# Side-chain swaps in a minibinder against a DUF4176 protein

The target is a DUF4176 domain-containing protein from Streptococcus.

Target sequence: MKQQLPIGSVVMVKGSSQPLMIVSQFPVTTLDGQTGYFDFGAVILPSGLTGKELIFFNKEDIERLVFVGYVDVTFQDLLQRYDELIADIPYPRLTVPERAGAADEA

Starting binder: GKRIYEATVRMYVQDIEDPGDFELKQERIMHIRAKDDEDALDVIYQIVAIFKVFLVGIDDPNPDKKAVKVKVKLRGKTYYKLVKN

Modelled complex:
Amino acid sequence: MKQQLPIGSVVMVKGSSQPLMIVSQFPVTTLDGQTGYFDFGAVILPSGLTGKELIFFNKEDIERLVFVGYVDVTFQDLLQRYDELIADIPYPRLTVPERAGAADEA
Amino acid sequence: GKRIYEATVRMYVQDIEDPGDFELKQERIMHIRAKDDEDALDVIYQIVAIFKVFLVGIDDPNPDKKAVKVKVKLRGKTYYKLVKN
């Protein structure tokens, strides 16, 4: 079974001390020259969206759930269509690598 | 046909050190589409099951050991269910 969270959910992710509010499902972006998608895009609380940048991460990056967002019929529909929606994304799923020992990163 | 239900849903997680103790983690008003009251409860319980790993903690070493209890207020009635893995 797929695991998912609705928009408005607030989480703590590994390696960050600031809470993140999920505002995007399946965002497509480019990381290190590779175009792909993440499970979630989020904004940092309390300031929220202060520019156009989101923070991207996946379900496995979530350390703790602080707040479950809004569950409505559109979220219910998303859950029912999840596998179809993912299968239609023409890019690979990206992952967030651990930054340990990355002083020479380019 | 299906219609939209409004439910108040309280989600509790079992304390692993005191198994008879459940801590309220979330309370939300949910809106879901369902055929009747019984279907609406099943939809809500299935959605909470999707959250369960996050409610318990995705890094929990024993995620199957903590039960999630769900209290649903739907059309003036209250229902309880233990959501298991």
């Amino acid at each position: 079974m797929k695991q998912q969270l609705p928009i408005g959910s607030v989480v703590m992710v590994k390696g960050s001390s600031q809470p993140l509010m999920i505002v995007s499902q399946f965002p497509v972006t480019t990381l290190d020259g590779q175009t792909g998608y993440f499970d979630f895009g989020a904004v940092i609380l309390p300031s929220g969206l202060t520019g156009k940048e989101l923070i991207f991460f996946n379900k496995e990056d979530i350390e703790r759930l602080v707040f479950v967002g809004y569950v409505d019929v559109t979220f219910q529909d998303l859950l029912q269509r999840y596998d179809e929606l993912i299968a239609d994304i023409p890019y690979p799923r990206l992952t967030v690598p651990e930054r340990a020992g990355a002083a020479d990163e380019a | 046909g299906k219609r939209i239900y409004e439910a108040t849903v309280r989600m509790y997680v079992q304390d692993i050190e005191d198994p008879g103790d459940f801590e309220l983690k979330q309370e939300r008003i949910m809106h879901i589409r369902a055929k009747d009251d019984e279907d609406a409860l099943d939809v809500i319980y299935q959605i909470v099951a999707i959250f369960k790993v996050f409610l318990v903690g995705i890094d929990d070493p024993n995620p199957d050991k903590k039960a999630v209890k769900v209290k649903v207020k739907l059309r003036g009635k209250t229902y309880y269910k233990l959501v298991k893995n």

All structures and effects described here come from computed predictions, not measurements.

## Design 1: D to E at position 59

True or false: swapping D to E at binder position 59 loosens binding relative to the template, the best design so far.

Prediction: False; binding is roughly equal. Either acid in this loop only grazes the target's E63, so the longer side chain adds little. The starting binder remains the template.

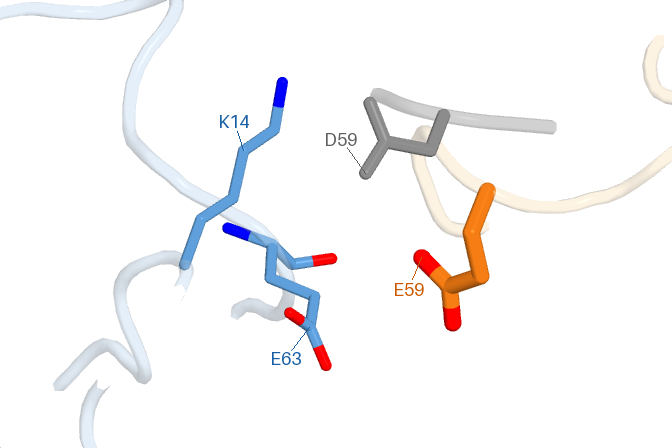
D to E at position 59 near target K14 and E63, with the old side chain gray, the new one orange and target residues blue. These views use one predicted model apiece and draw its polar contacts as dashes; a bond that most other predictions lack is treated as absent in the text.

## Design 2: R to L at position 33

Is R to L at position 33 a gain-of-affinity swap?

Prediction: No, affinity is about unchanged, and the template stays. On the binder's second strand, R33 touches target V73 and forms a salt bridge with D77. Leucine loses both but keeps the backbone hydrogen bond to target Q76, suggesting that the arginine side chain is dispensable.

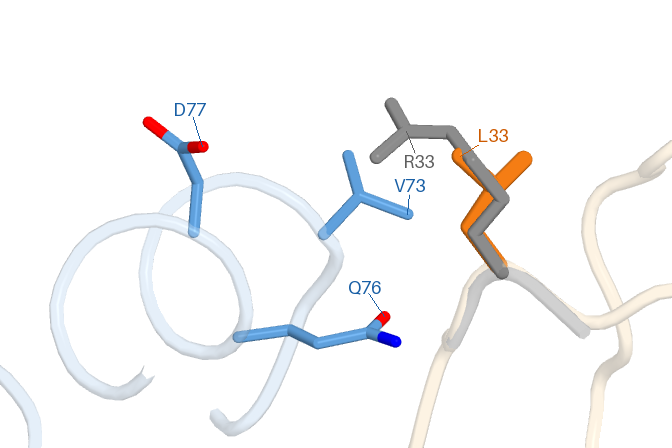
R to L at position 33, with target V73, Q76 and D77.

## Design 3: Q to M at position 26, I to T at 32, F to Y at 51

Do these swaps help or harm binding?

Prediction: They harm it, so the template stays. Binder M26 lies against target L65, F67 and V68 but cannot make glutamine's hydrogen bonds to the V66 and V68 backbone. T32 only brushes target Q76, while Y51 keeps phenylalanine's contacts with L5 and V68. Its hydroxyl may suit these nonpolar neighbors poorly, but no swap is tested alone.

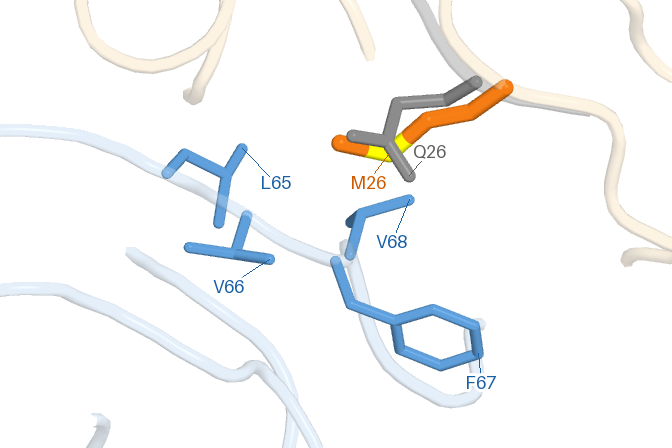
Q to M at position 26, with target L65, V66, F67 and V68.

## Design 4: H to I at position 31, R to I at 33, F to S at 51

Does binding get worse or better with these swaps?

Prediction: Much worse, most likely, and the template stays. No reliable bound arrangement emerges, so the new contacts are unknown. In the template, binder H31 pairs its backbone with target V71 and V73, R33 reaches D77, and F51 rests on L5 and V68. Replacing that large ring with a small polar group is one plausible cause.

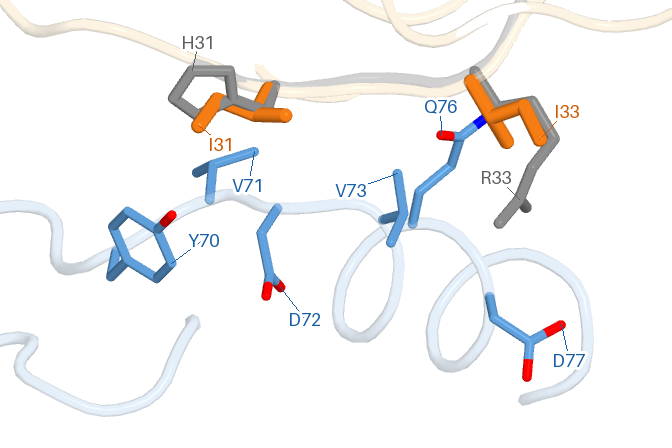
H to I at position 31 and R to I at 33, with target Y70 through V73, Q76 and D77.

## Design 5: I to L at position 32

Does I to L at position 32 leave the target more firmly bound?

Prediction: No, about as firmly, and the template stays. Isoleucine on this strand leans against target Q76, whereas leucine only skims V71, V73 and Q76. A snug fit here seems to matter little.

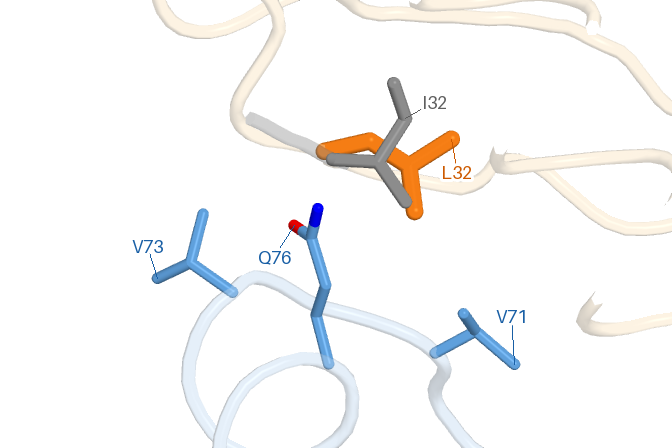
I to L at position 32, with target V71, V73 and Q76.

## Design 6: Q to G at position 26, I to D at 50, F to M at 51

True or false: this design binds less tightly than the template.

Prediction: False; binding is roughly equal, and the template stays. G26 gives up glutamine's contacts with target V66 through V68. In the binder's first helix, D50 trades isoleucine's packing for hydrogen bonds to the backbone of target K2 and Q4. Nonpolar M51 still covers target L5 and V68. Gains near the target's N-terminus may offset the loss at binder position 26.

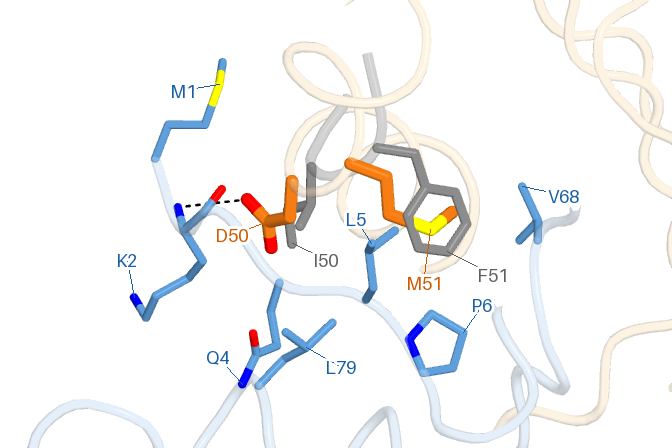
I to D at position 50 and F to M at 51, with target K2, Q4, L5, V68 and L79.

## Design 7: R to P at position 33

Does R to P at position 33 raise affinity?

Prediction: No, it reduces affinity sharply, and the template stays. The complex cannot be modelled with confidence. Since leucine is tolerated here, losing the salt bridge to target D77 is an unlikely explanation. Proline lacks a backbone NH and restricts the chain, so it probably disrupts the strand and its hydrogen bond to target Q76.

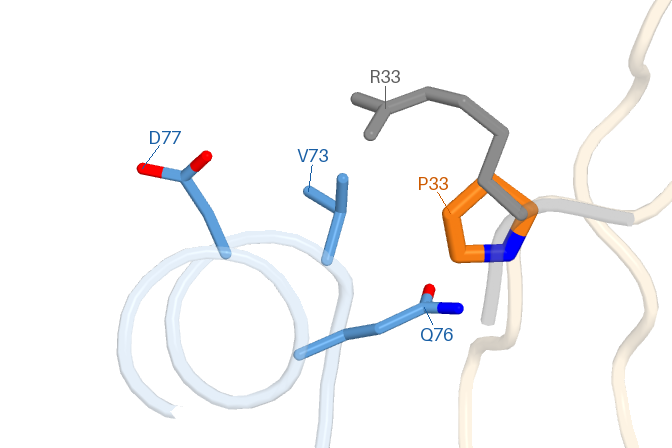
R to P at position 33, with target V73, Q76 and D77.

## Design 8: I to S at position 50

Is I to S at position 50 a help or a harm to binding?

Prediction: A help, and this design becomes the template. Isoleucine presses against target Q3, Q4 and L79. Serine keeps the L79 contact and forms a backbone-to-backbone hydrogen bond with Q4. Binder I47 also gains target F75, although I32 loses Q76. The smaller residue probably lets the target's N-terminal segment settle against the helix.

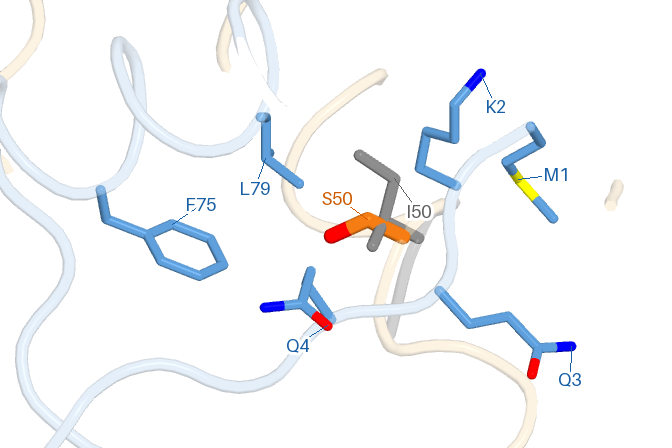
I to S at position 50, with target M1 through Q4, F75 and L79.

## Design 9: I to V at position 58

Is binding better or worse with I to V at position 58?

Prediction: Most likely neither, so the template stays. In this binder loop, isoleucine has only glancing contact with target I62 and E63, and valine rests against E63. That small shift between similar side chains appears unimportant.

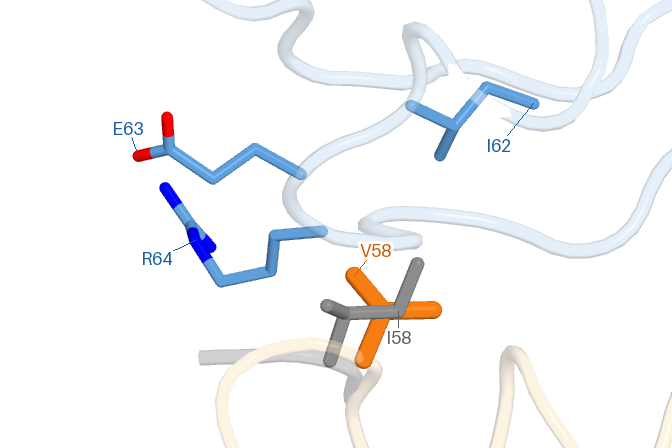
I to V at position 58, with target I62, E63 and R64.

## Design 10: V to L at position 53, D to F at 59

Do these swaps give a firmer hold on the target?

Prediction: Yes, firmer, and both enter the template. L53 keeps valine's contact with target Q3 and adds a backbone hydrogen bond to it, as do binder A49 and K52. F59 lies against target K14 and E63, removing an acid that sits close to the like-charged E63. Binder F51 loses target L5. Either better anchoring of Q3 or relief of repulsion could explain the gain.

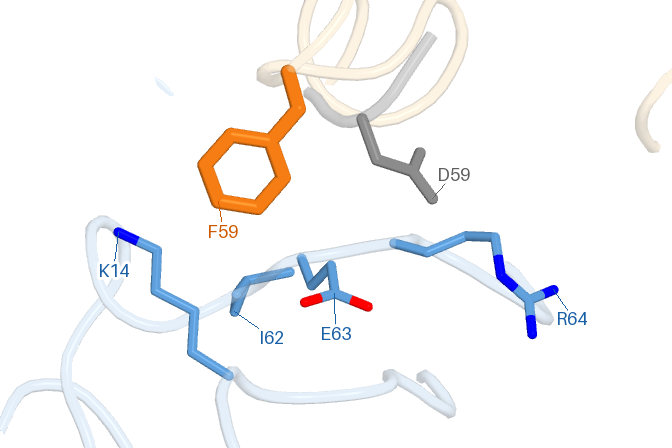
D to F at position 59, with target K14, I62, E63 and R64.

## Design 11: R to F at position 28, A to Q at 49

True or false: these swaps weaken binding.

Prediction: True, by a wide margin, so the template stays. Binder F28 touches target V68 and V71 but loses arginine's contact with F67 and its hydrogen bond to the V68 backbone. Q49 gives up alanine's close fit with target M1 and Q3, and the backbone bonds from binder positions 49, 52 and 53 to Q3 all disappear. Damage at either site could be responsible.

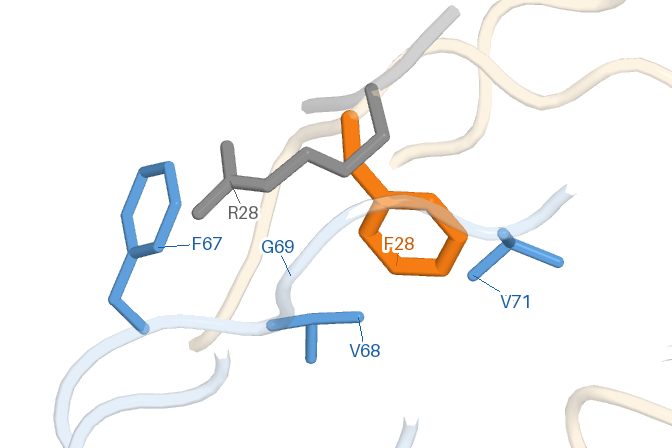
R to F at position 28, with target F67, V68, G69 and V71.

## Design 12: K to F at position 52, F to D at 59, P to I at 63

Is this a gain-of-affinity combination?

Prediction: Yes, affinity improves, and all three swaps enter the template. Binder F52 keeps lysine's backbone bond to target Q3. The restored D59 trades the ring's packing for a salt bridge with target K14. In the binder's loop, neither proline nor isoleucine at 63 makes lasting contact. Binder F51 gains target Q4 and L5, while H31 loses its hydrogen bond to Y70. The salt bridge and fuller packing may contribute, but no single swap can be credited.

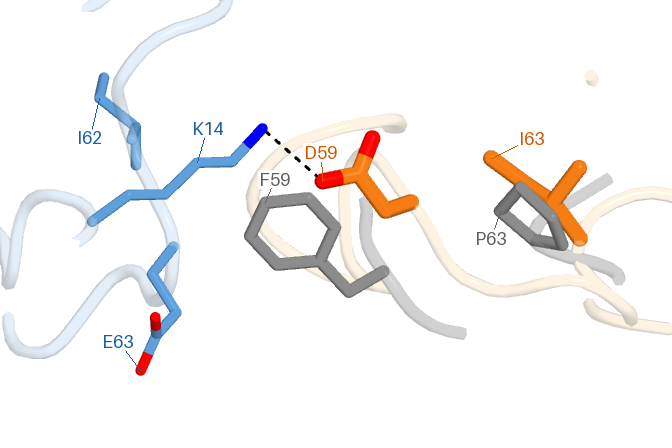
F to D at position 59 and P to I at 63, with target K14, I62 and E63.

## Design 13: L to F at position 55, D to N at 59

Does this pair help or harm binding?

Prediction: It harms it, and the template stays. Binder F55 keeps leucine's contact with target L65 and also reaches V68. Uncharged N59 loses the salt bridge and hardly meets target K14. The lost charge pair may matter in this template, though the bulkier ring could also be at fault.

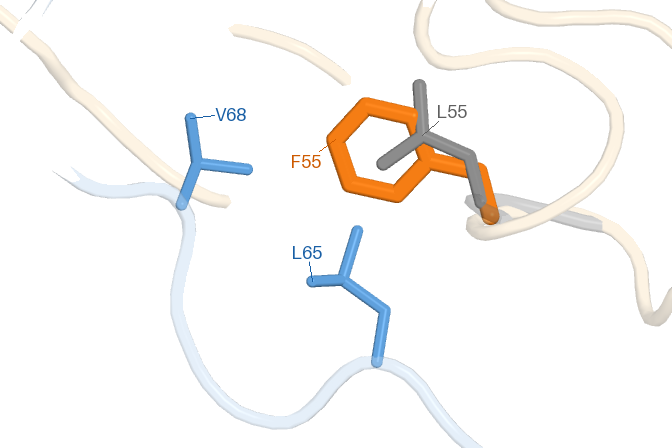
L to F at position 55, with target L65 and V68.

## Design 14: D to N at position 21

Which way does binding move with D to N at position 21?

Prediction: Most likely neither way, and the template stays. Neither residue at this strand position keeps contact with the target, which probably explains why removing the charge matters so little.

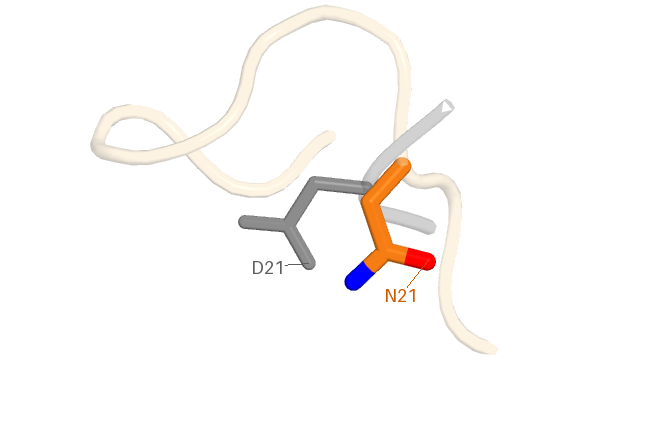
D to N at position 21, with no target residue near enough to draw.

## Design 15: S to I at position 50, I to R at 58

Is the target held more firmly after these swaps?

Prediction: No, less firmly, so the template stays. Binder I50 again presses on target Q3, Q4 and L79 without the backbone bond to Q4, and I47 loses F75 and L79. R58 leaves target I62 to touch E60 and hydrogen-bond with Q3. Undoing the serine swap of design 8 is a likely cause, though arginine may contribute.

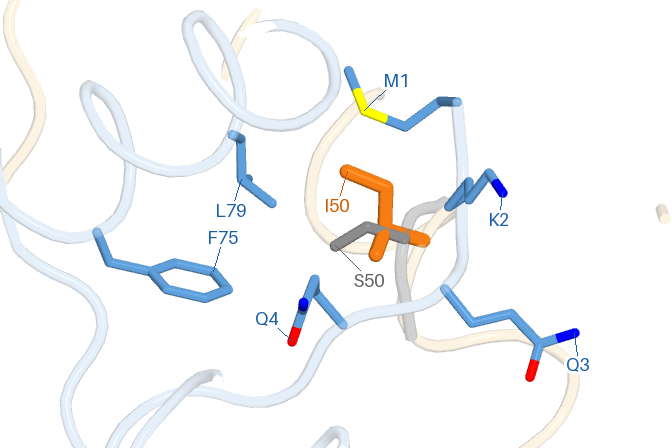
S to I at position 50, with target M1 through Q4, F75 and L79.

## Design 16: I to D at position 29, A to W at 49, F to W at 51

True or false: this design binds more weakly than the template.

Prediction: True, far more weakly, and the template stays. Binder position 29 only grazes target V71 before and after. W49 loses alanine's hold on target M1 and Q3. F51 nestles among target Q4, L5, P6, V68, V71 and F75, whereas W51 keeps only V68. The tryptophans may be too bulky, and an acid at 29 could also unsettle the binder's strand.

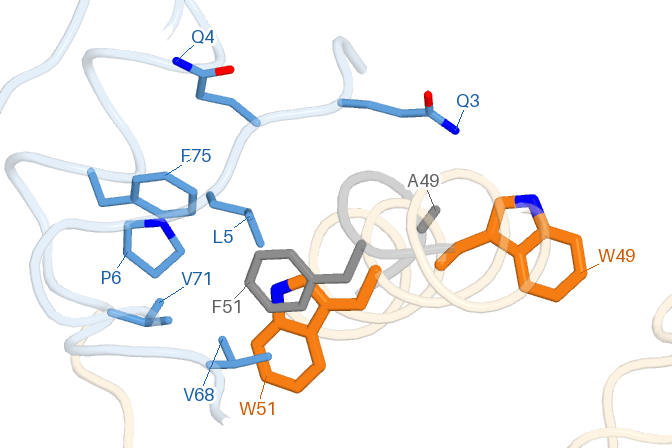
F to W at position 51 and A to W at 49, with target Q3 through P6, V68, V71 and F75.

## Design 17: S to W at position 50, F to M at 51, F to L at 54

Do these swaps increase affinity?

Prediction: No, they reduce it, and the template stays. Binder W50 spreads over target Q3, Q4, L5 and K59 and hydrogen-bonds to the Q4 backbone, but A49 loses M1 and Q3. M51 reaches only target L5, L65 and V68. L54 keeps target I62 and gains a backbone bond with L65, yet gives up phenylalanine's contacts with Q3 through L5 and K59. The added bulk at 50 apparently cannot make up for the lost rings.

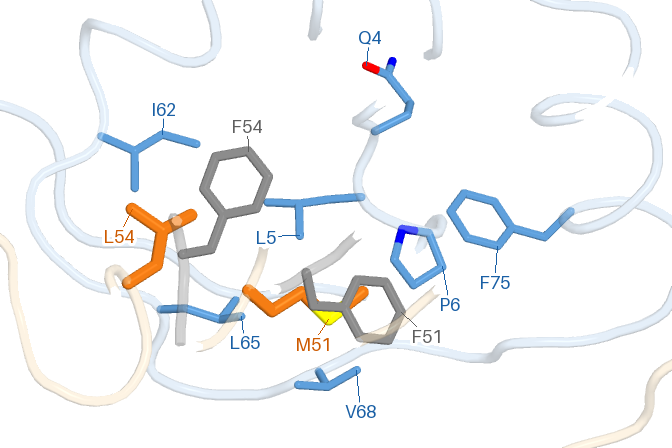
F to M at position 51 and F to L at 54, with target Q4, L5, P6, I62, L65, V68 and F75.

## Design 18: H to Y at position 31

Does H to Y at position 31 help binding or harm it?

Prediction: Neither, really, so the template stays. Tyrosine keeps histidine's backbone pairing with target V71 and V73 and its contact with D72, adding contact with Y70. The backbone pairing seems to count for more than the choice of ring.

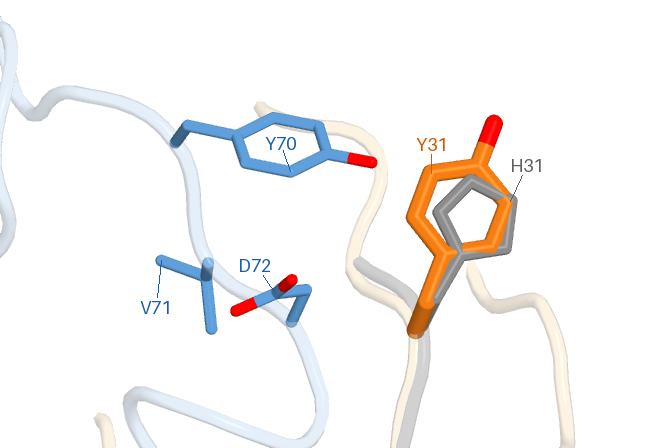
H to Y at position 31, with target Y70, V71 and D72.

## Design 19: F to T at position 51, F to Y at 54

Does binding improve or decline with this pair?

Prediction: It most likely declines steeply, and the template stays. Binder T51 only brushes target Q3 through L5, abandoning P6, V68, V71 and F75. Y54 keeps most of phenylalanine's contacts but loses target Q4 and K59. The salt bridge from binder D59 to target K14 also goes. Emptying the nonpolar site at 51 is the likelier cause, though the swaps are not separated.

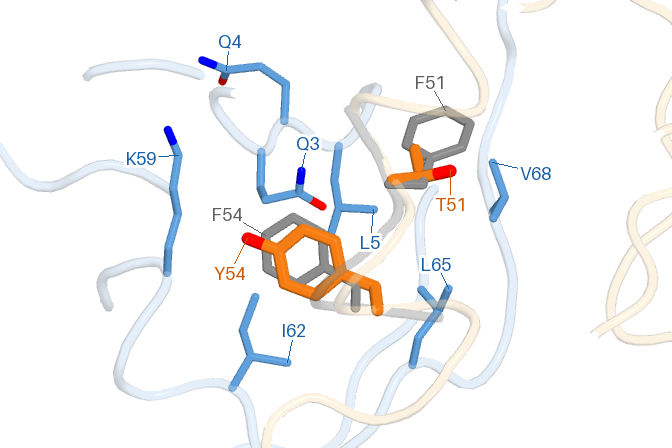
F to Y at position 54 and F to T at 51, with target Q3, Q4, L5, K59, I62, L65 and V68.

## The final binder

Design 12 is the best overall, with a confidently modelled interface and much better predicted binding than the start. It carries I to S at position 50, K to F at 52, V to L at 53 and P to I at 63. Position 59 is back to its original aspartate.

Final sequence: GKRIYEATVRMYVQDIEDPGDFELKQERIMHIRAKDDEDALDVIYQIVASFFLFLVGIDDPNIDKKAVKVKVKLRGKTYYKLVKN

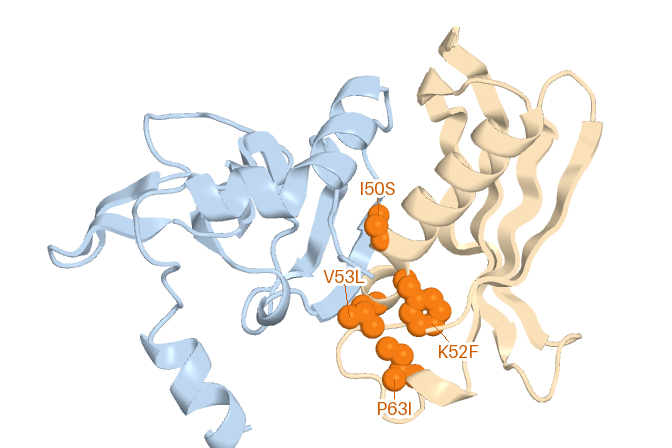
The final complex, with the target pale blue, the binder pale orange and side chains that differ from the start as orange spheres.

## What this target wants from a binder

The predictions favor a binder strand that pairs through H31 with target V71 and V73, and bonds through the backbone of position 33 to Q76. Tyrosine at 31, leucine at 32 and leucine at 33 are each tolerated, but proline at 33 is not. Binder Q26 and R28 supply hydrogen bonds to the target backbone at V66 and V68, although Q26 can be lost in one combination without a net cost.

On the binder's helix, the predictions favor small residues at 49 and 50, apparently leaving room for backbone bonds to target Q3 and Q4. Serine at 50 is the only swap that improves predicted binding when tested alone. Beside it, F51 covers the nonpolar patch around target L5, V68, V71 and F75, I47 meets F75 and L79, and F54 spans L5, I62 and L65. In the final binder's loop, D59 complements target K14.

The predictions lean against bulk at binder positions 49 and 50, and against small polar residues or tryptophan at 51, though most of that evidence comes from combined swaps.